# Minibinder mutations against a Planctomycetota NUDIX domain-containing protein

The target is a NUDIX domain-containing protein from Planctomycetota.

Target sequence: MPSRAPKKIECIARGLAVRDGRVLLCRNIEHDLAYLPGGHVDPGETAAEALAREFTEECGLSVRVGAFLLANEHIFTQQGKPRHEWNVVFHVEHSGGAWPETVTSLESDLAFEWCEVAVLPEANFVPAPLLAWLLAGGPDAISEPADAWVSHREPD

Starting binder: SEDEEEREARRIVRILIRIARTFLRLLKRYEDSFSFLRFLEPAFERVERRFEATATDDHKEEKREFNRVRKEIRRVLREAKERRAQ

Backbone model:
């Protein structure tokens, strides 16, 4: 049995933004890990509200949050600490129309980049179920409700 | 043009082979997670369908490589299902 369990489940809202066949990635510069932009859902806000807030805070973009796409439950260890996340993914559109070609980070530890789906395997993209989902067609890849929730645990 | 269409089809087919190799890597890393394997199986079937819809008789080498990776993916899935059934 595991020697230690996470103290909480963290709800993370993430956005799928697409421009000319490319997906917007957020990159943690220190750890060189890429993921869909977003952040923690605070108590008292909906996941859509959190996602819109995070886009404004991290890159100064106003977004309209659209359809729910996929949920990923991720259980892993980060620097010796057990973590348990629910990553809820929504489609997002830029409220100002076309997405800007360059997305400027407002936070020094983050960068943003447009990435072709085919390149994601070489981009250090996490977590694995979202990578597989995007490679299989993204929103077109889920045709049954039972396929929209995926749980995984990182092997030690 | 026909030449441009053929070059595009070959490019897409080669991309799908790289995607299949990525799926194989994920399957091997997560072979003991049945919930993730259940997610990956239909996801890979969609990649298979796109490969079959795109590849032509002019892509014999690419078909052989994709089939090699597909056989390995099916083997990993089958072995994982057998371990669960025991």
């Amino acid at each position: 049995m595991p020697s230690r369990a996470p103290k909480k489940i963290e709800c993370i809202a993430r956005g799928l933004a697409v421009r000319d066949g490319r997906v917007l990635l957020c990159r943690n510069i220190e750890h060189d890990l890429a993921y869909l932009p977003g952040g923690h859902v605070d108590p008292g806000e909906t996941a859509a509200e959190a996602l819109a807030r995070e886009f404004t805070e991290e890159c100064g973009l106003s977004v309209r949050v659209g359809a729910f796409l996929l949920a990923n439950e991720h259980i892993f260890t980060q620097q010796g600490k057990p973590r348990h996340e629910w990553n809820v993914v929504f489609h997002v559109e830029h409220s100002g129309g076309a997405w800007p070609e360059t997305v400027t980070s407002l936070e020094s530890d983050l960068a943003f980049e447009w990435c072709e789906v085919a390149v994601l395997p070489e981009a250090n993209f996490v977590p694995a179920p979202l990578l597989a989902w995007l490679l299989a067609g993204g929103p077109d890849a889920i045709s049954e409700p039972a396929d929209a929730w995926v749980s995984h645990r990182e092997p030690d | 043009s026909e030449d441009e269409e053929e070059r595009e089809a070959r490019r897409i087919v080669r991309i799908l082979i790289r995607i299949a190799r990525t799926f194989l890597r994920l399957l091997k890393r997560y072979e003991d997670s049945f919930s993730f394997l259940r997610f990956l199986e239909p996801a890979f079937e969609r990649v298979e369908r796109r490969f079959e819809a795109t590849a032509t008789d002019d892509h014999k080498e690419e078909k052989r490589e994709f089939n090699r990776v597909r056989k390995e993916i099916r083997r990993v899935l089958r072995e994982a299902k057998e371990r669960r059934a025991q």

All structures and binding changes described here are computational predictions, and none is confirmed by measurement.

## Trial 1: F36->L

Binder F36, in helix 2, rests against target A128, P129 and H152. The F36->L variant is predicted to bind less tightly than the starting design, which remains the incumbent. Leucine retains only P129, probably because it covers less surface than the aromatic ring.

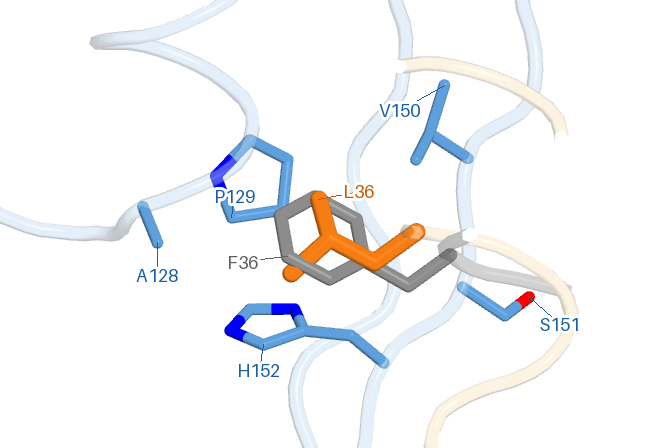
F36->L beside target A128, P129 and H152, with the old side chain gray, the new one orange and target residues blue. The close-ups each come from a single predicted structure, whose polar contacts are dashed; only those that persist from model to model count as bonds in the text.

## Trial 2: R29->P

Binder R29, in helix 1, forms a salt bridge with target E154 and contacts P155. With R29->P, predicted binding weakens sharply. Proline keeps P155 but cannot pair with E154, while binder F39 trades target P129 for A132 and I142. The lost charge pair is a likely cause, perhaps compounded by proline distorting the helix.

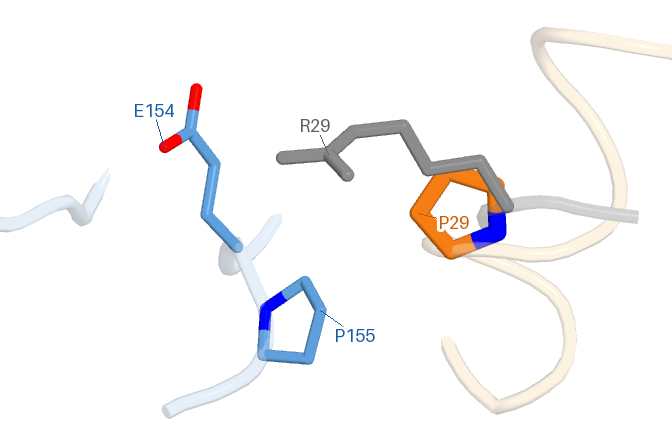
R29->P beside target E154 and P155.

## Trial 3: V13->A

Binder V13, in helix 1, has no persistent target contact. When introduced, V13->A is predicted to improve binding, and the variant becomes the incumbent. Alanine makes no lasting contact either, so any explanation is indirect, such as its greater helix propensity.

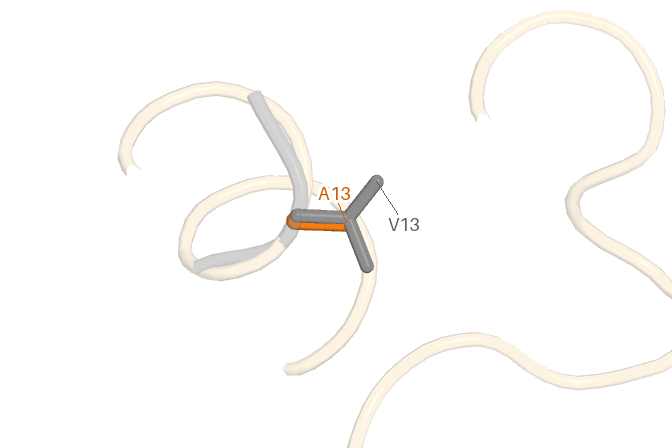
V13->A, with no target residue close enough to draw.

## Trial 4: F36->L

In the new incumbent, binder F36 still touches target A128, P129 and H152. The helix 2 mutation F36->L weakens predicted binding and is not retained. Leucine reaches P129 and H152 but misses A128, again suggesting poorer coverage.

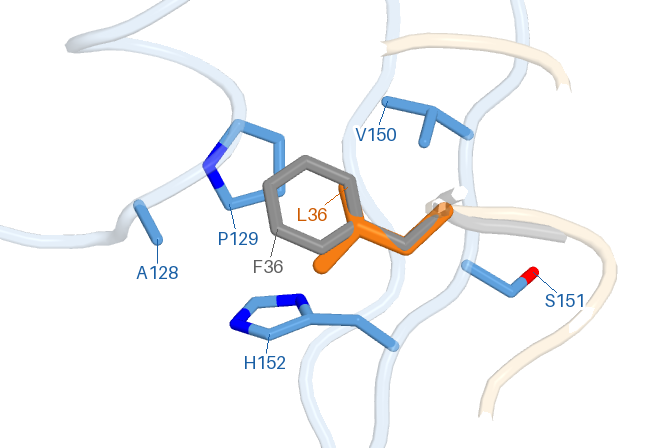
F36->L beside target A128, P129 and H152.

## Trial 5: R29->V

Binder R29 pairs with target E154 and lies against P155. The R29->V variant is predicted to bind far less tightly than the incumbent and cannot be placed reliably on the target. Like proline, valine is short and uncharged, which points to the salt bridge as the shared loss.

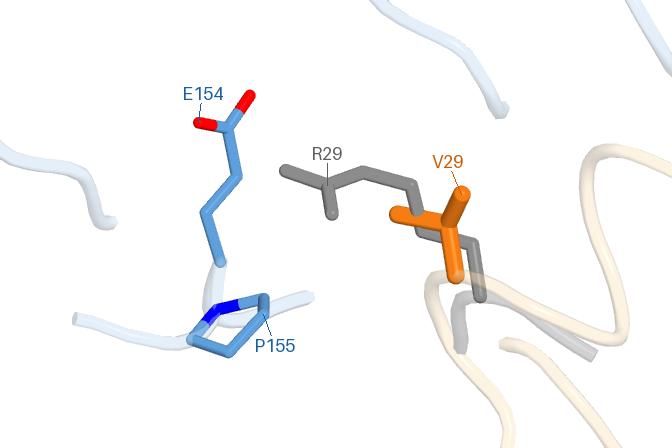
R29->V beside target E154 and P155.

## Trial 6: S35->Y and F36->K

In helix 2, binder S35 touches target S151 and hydrogen-bonds to its backbone, while F36 covers A128, P129 and H152. With S35->Y and F36->K, predicted binding falls steeply, and the binder's placement becomes uncertain. Tyrosine may crowd the target strand, and lysine may put charge on a largely nonpolar patch, but their effects cannot be separated.

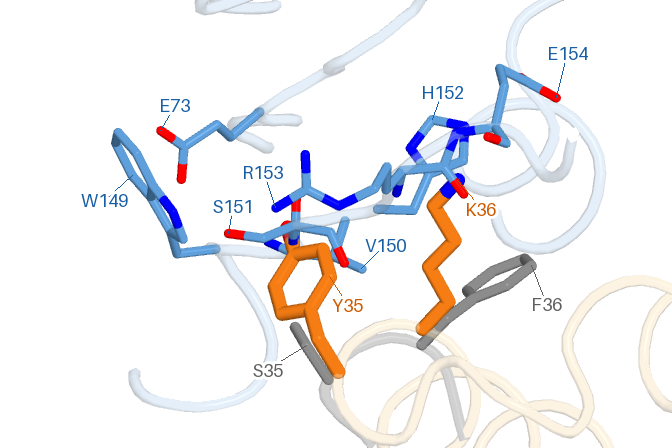
S35->Y and F36->K overlaid on the earlier pose, near target V150, S151, H152 and R153.

## Trial 7: R29->Y and R46->K

Binder R29 engages target E154 and P155, while R46, in helix 2, hydrogen-bonds to the target D140 backbone and touches A141. Introduced together, R29->Y and R46->K are predicted to impair binding severely, leaving no dependable model of the complex. Removing the charge at position 29 again could suffice, although lysine's shorter reach may contribute.

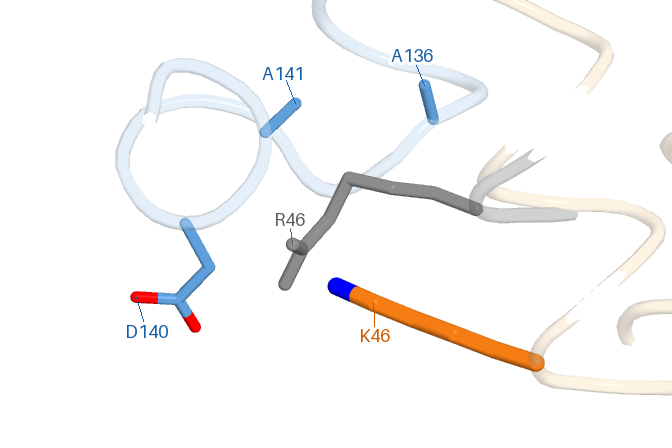
R46->K overlaid on the earlier pose, near target A136, D140 and A141.

## Trial 8: L26->A and R38->E

Binder L26, in helix 1, grazes target A128 and A132, whereas R38, in helix 2, has no lasting contact. The double mutation L26->A and R38->E greatly weakens predicted binding, and no reliable placement emerges. The sparse contacts do not explain this; lost hydrophobic bulk, charge reversal or both could be responsible.

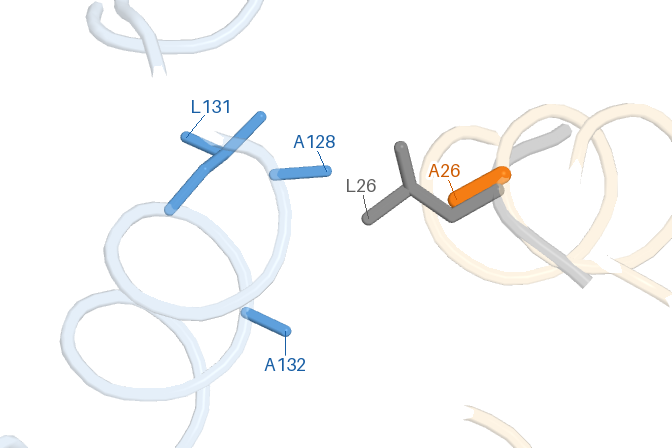
L26->A overlaid on the earlier pose, near target A128, L131 and A132.

## Trial 9: R25->Y

Binder R25, in helix 1, only brushes target P121. The R25->Y variant is expected to bind less tightly than the incumbent, which stays. Tyrosine finds no stable partner, but losing so marginal a contact explains little.

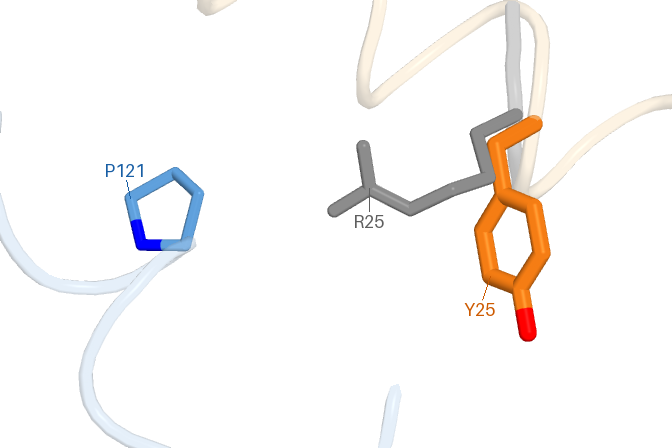
R25->Y beside target P121.

## Trial 10: F36->D and R50->M

Binder F36 covers target A128, P129 and H152, and R50, in helix 2, hydrogen-bonds to the target L135 backbone. With F36->D and R50->M, predicted binding weakens greatly, and the binding mode is unresolved. Aspartate is costly to bury, and methionine cannot donate the hydrogen bond, so either could be at fault.

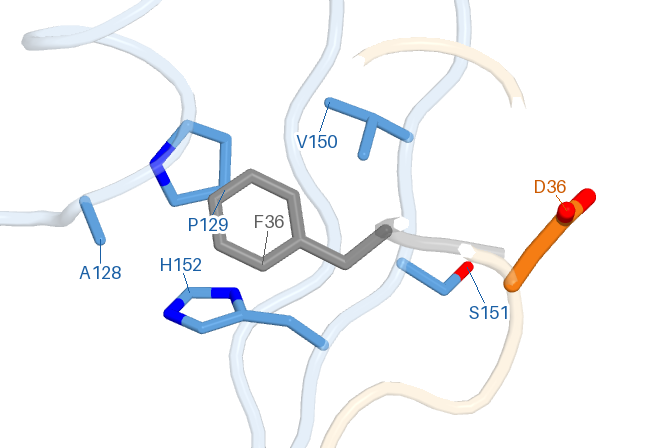
F36->D overlaid on the earlier pose, near target A128, P129 and H152.

## Trial 11: A43->Q

Binder A43, in helix 2, just reaches target A136. When introduced, A43->Q improves predicted binding and is carried forward. Glutamine sits firmly against A136, suggesting that a longer side chain fills available space. Binder F36 also gains target V150, while binder S35 and F39 lose their packing against S151 and W133, respectively.

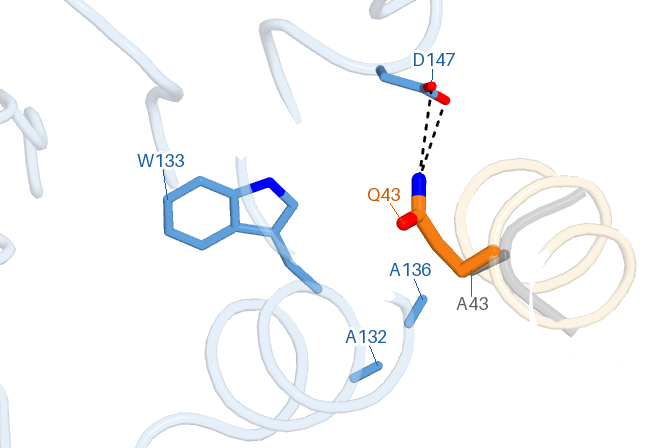
A43->Q beside target A132, W133, A136 and D147.

## Trial 12: R18->L

Binder R18, in helix 1, lightly touches target A118. The mutation R18->L is predicted to weaken binding substantially and is dropped. Leucine skims target A118 and E122, and binder F36 loses V150. These small shifts hardly account for the decline, though arginine's charge may suit the acidic E122 nearby.

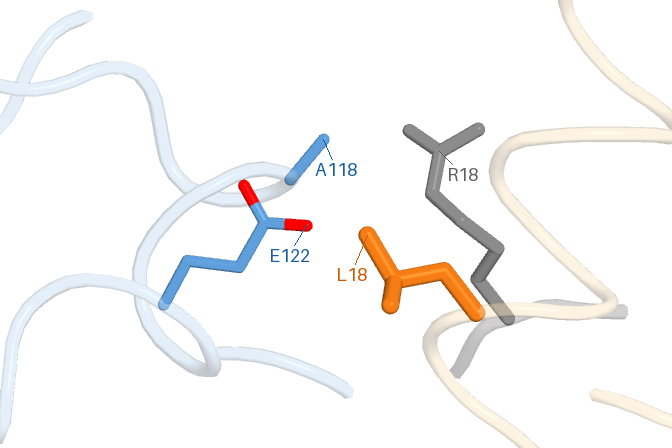
R18->L beside target A118 and E122.

## Trial 13: S33->R and Q43->W

Binder S33, in a loop, grazes target S151, and Q43 rests on A136. The variant with S33->R and Q43->W is predicted to bind about as tightly as the incumbent, which is kept.

Binder R33 touches target R153 and hydrogen-bonds to its backbone. Binder W43 spans target A132, W133, A136 and V150 and hydrogen-bonds to the A141 backbone. Binder R46 gains contacts with target A136 and D140, but F39 loses P129 and V47 loses A136. The gains may be offset by this displaced packing.

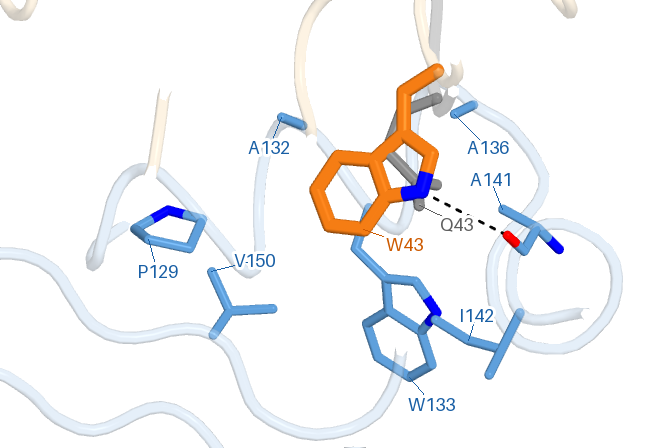
Q43->W beside target A132, W133, A136, A141 and V150.

## Trial 14: F36->L and P42->R

Binder F36 touches target A128, P129, V150 and H152, while P42, also in helix 2, has no persistent partner. With F36->L and P42->R, predicted binding improves, and both enter the incumbent.

Leucine keeps only P129 and H152. Binder R42 forms a salt bridge with target D147 and a hydrogen bond to the A146 backbone, and removing proline may also steady the helix. Because F36->L alone is unfavorable in earlier backgrounds, P42->R plausibly outweighs a cost at position 36, but it is not tested alone.

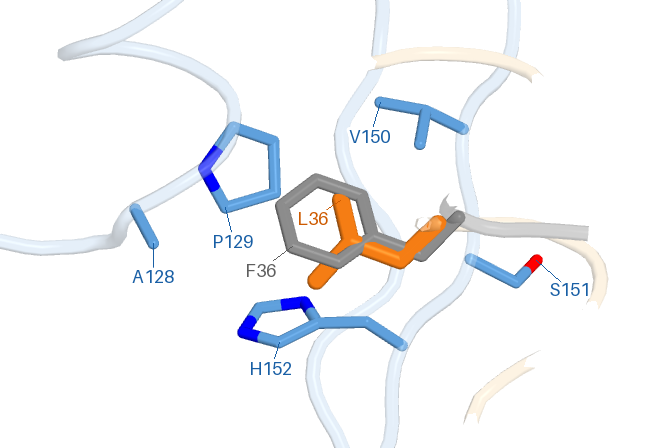
F36->L beside target A128, P129, V150 and H152.

## Trial 15: R10->N and S33->Q

Binder R10, in helix 1, has no steady partner, and loop residue S33 brushes target S151 and H152. Together, R10->N and S33->Q leave predicted binding essentially unchanged, and neither is retained. Binder N10 stays unengaged, while Q33 touches target R153 and hydrogen-bonds to its backbone. Binder I15 gains target A118, but S35 loses its hydrogen bond to S151, so the changes may cancel.

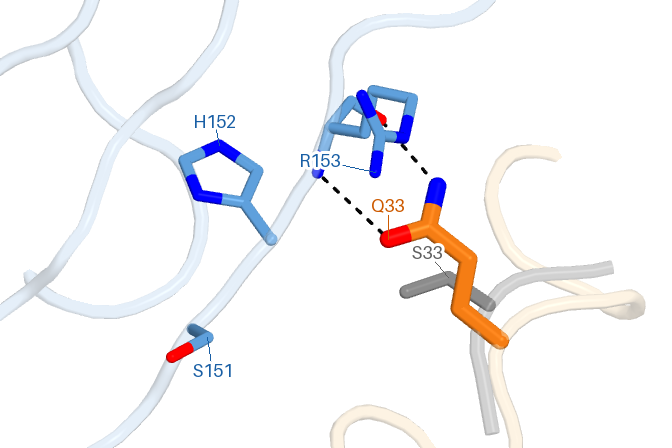
S33->Q beside target S151, H152 and R153.

## Final design and target preferences

The best design, from trial 14, carries V13->A, F36->L, P42->R and A43->Q. It is predicted to bind far better than the start, with a confidently modelled interface.

Final binder: SEDEEEREARRIARILIRIARTFLRLLKRYEDSFSLLRFLERQFERVERRFEATATDDHKEEKREFNRVRKEIRRVLREAKERRAQ

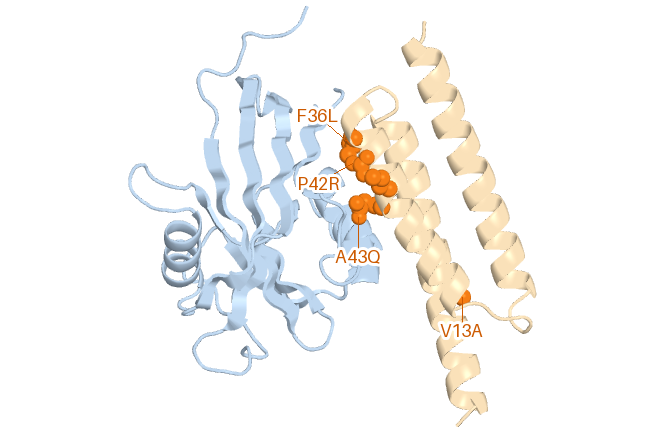
The final complex, with the target pale blue, the binder pale orange and mutated side chains as orange spheres.

The predictions favor a largely nonpolar center. Binder I19, T22, F23 and V47 cover target P121, A132, L135 and A136, while Y30, L36 and F39 cover L70, A128, P129, V150 and H152. Position 36 suits a large hydrophobic residue, with phenylalanine preferred in single comparisons.

Around this center, the models favor arginine at binder 29 opposite target E154 and, less certainly, at 42 opposite D147. Glutamine suits binder 43, finally touching target W133 and hydrogen-bonding to D147. Binder S35 and R50 hydrogen-bond to the target backbone, and alanine is preferred to valine at binder 13.

The predictions argue against removing the charge at binder 29, against R18->L and R25->Y, and, on evidence from paired mutations only, against charging position 36 or shrinking L26. Extra contacts from binder 33 or a tryptophan at 43 bring no net predicted gain in the combinations tried.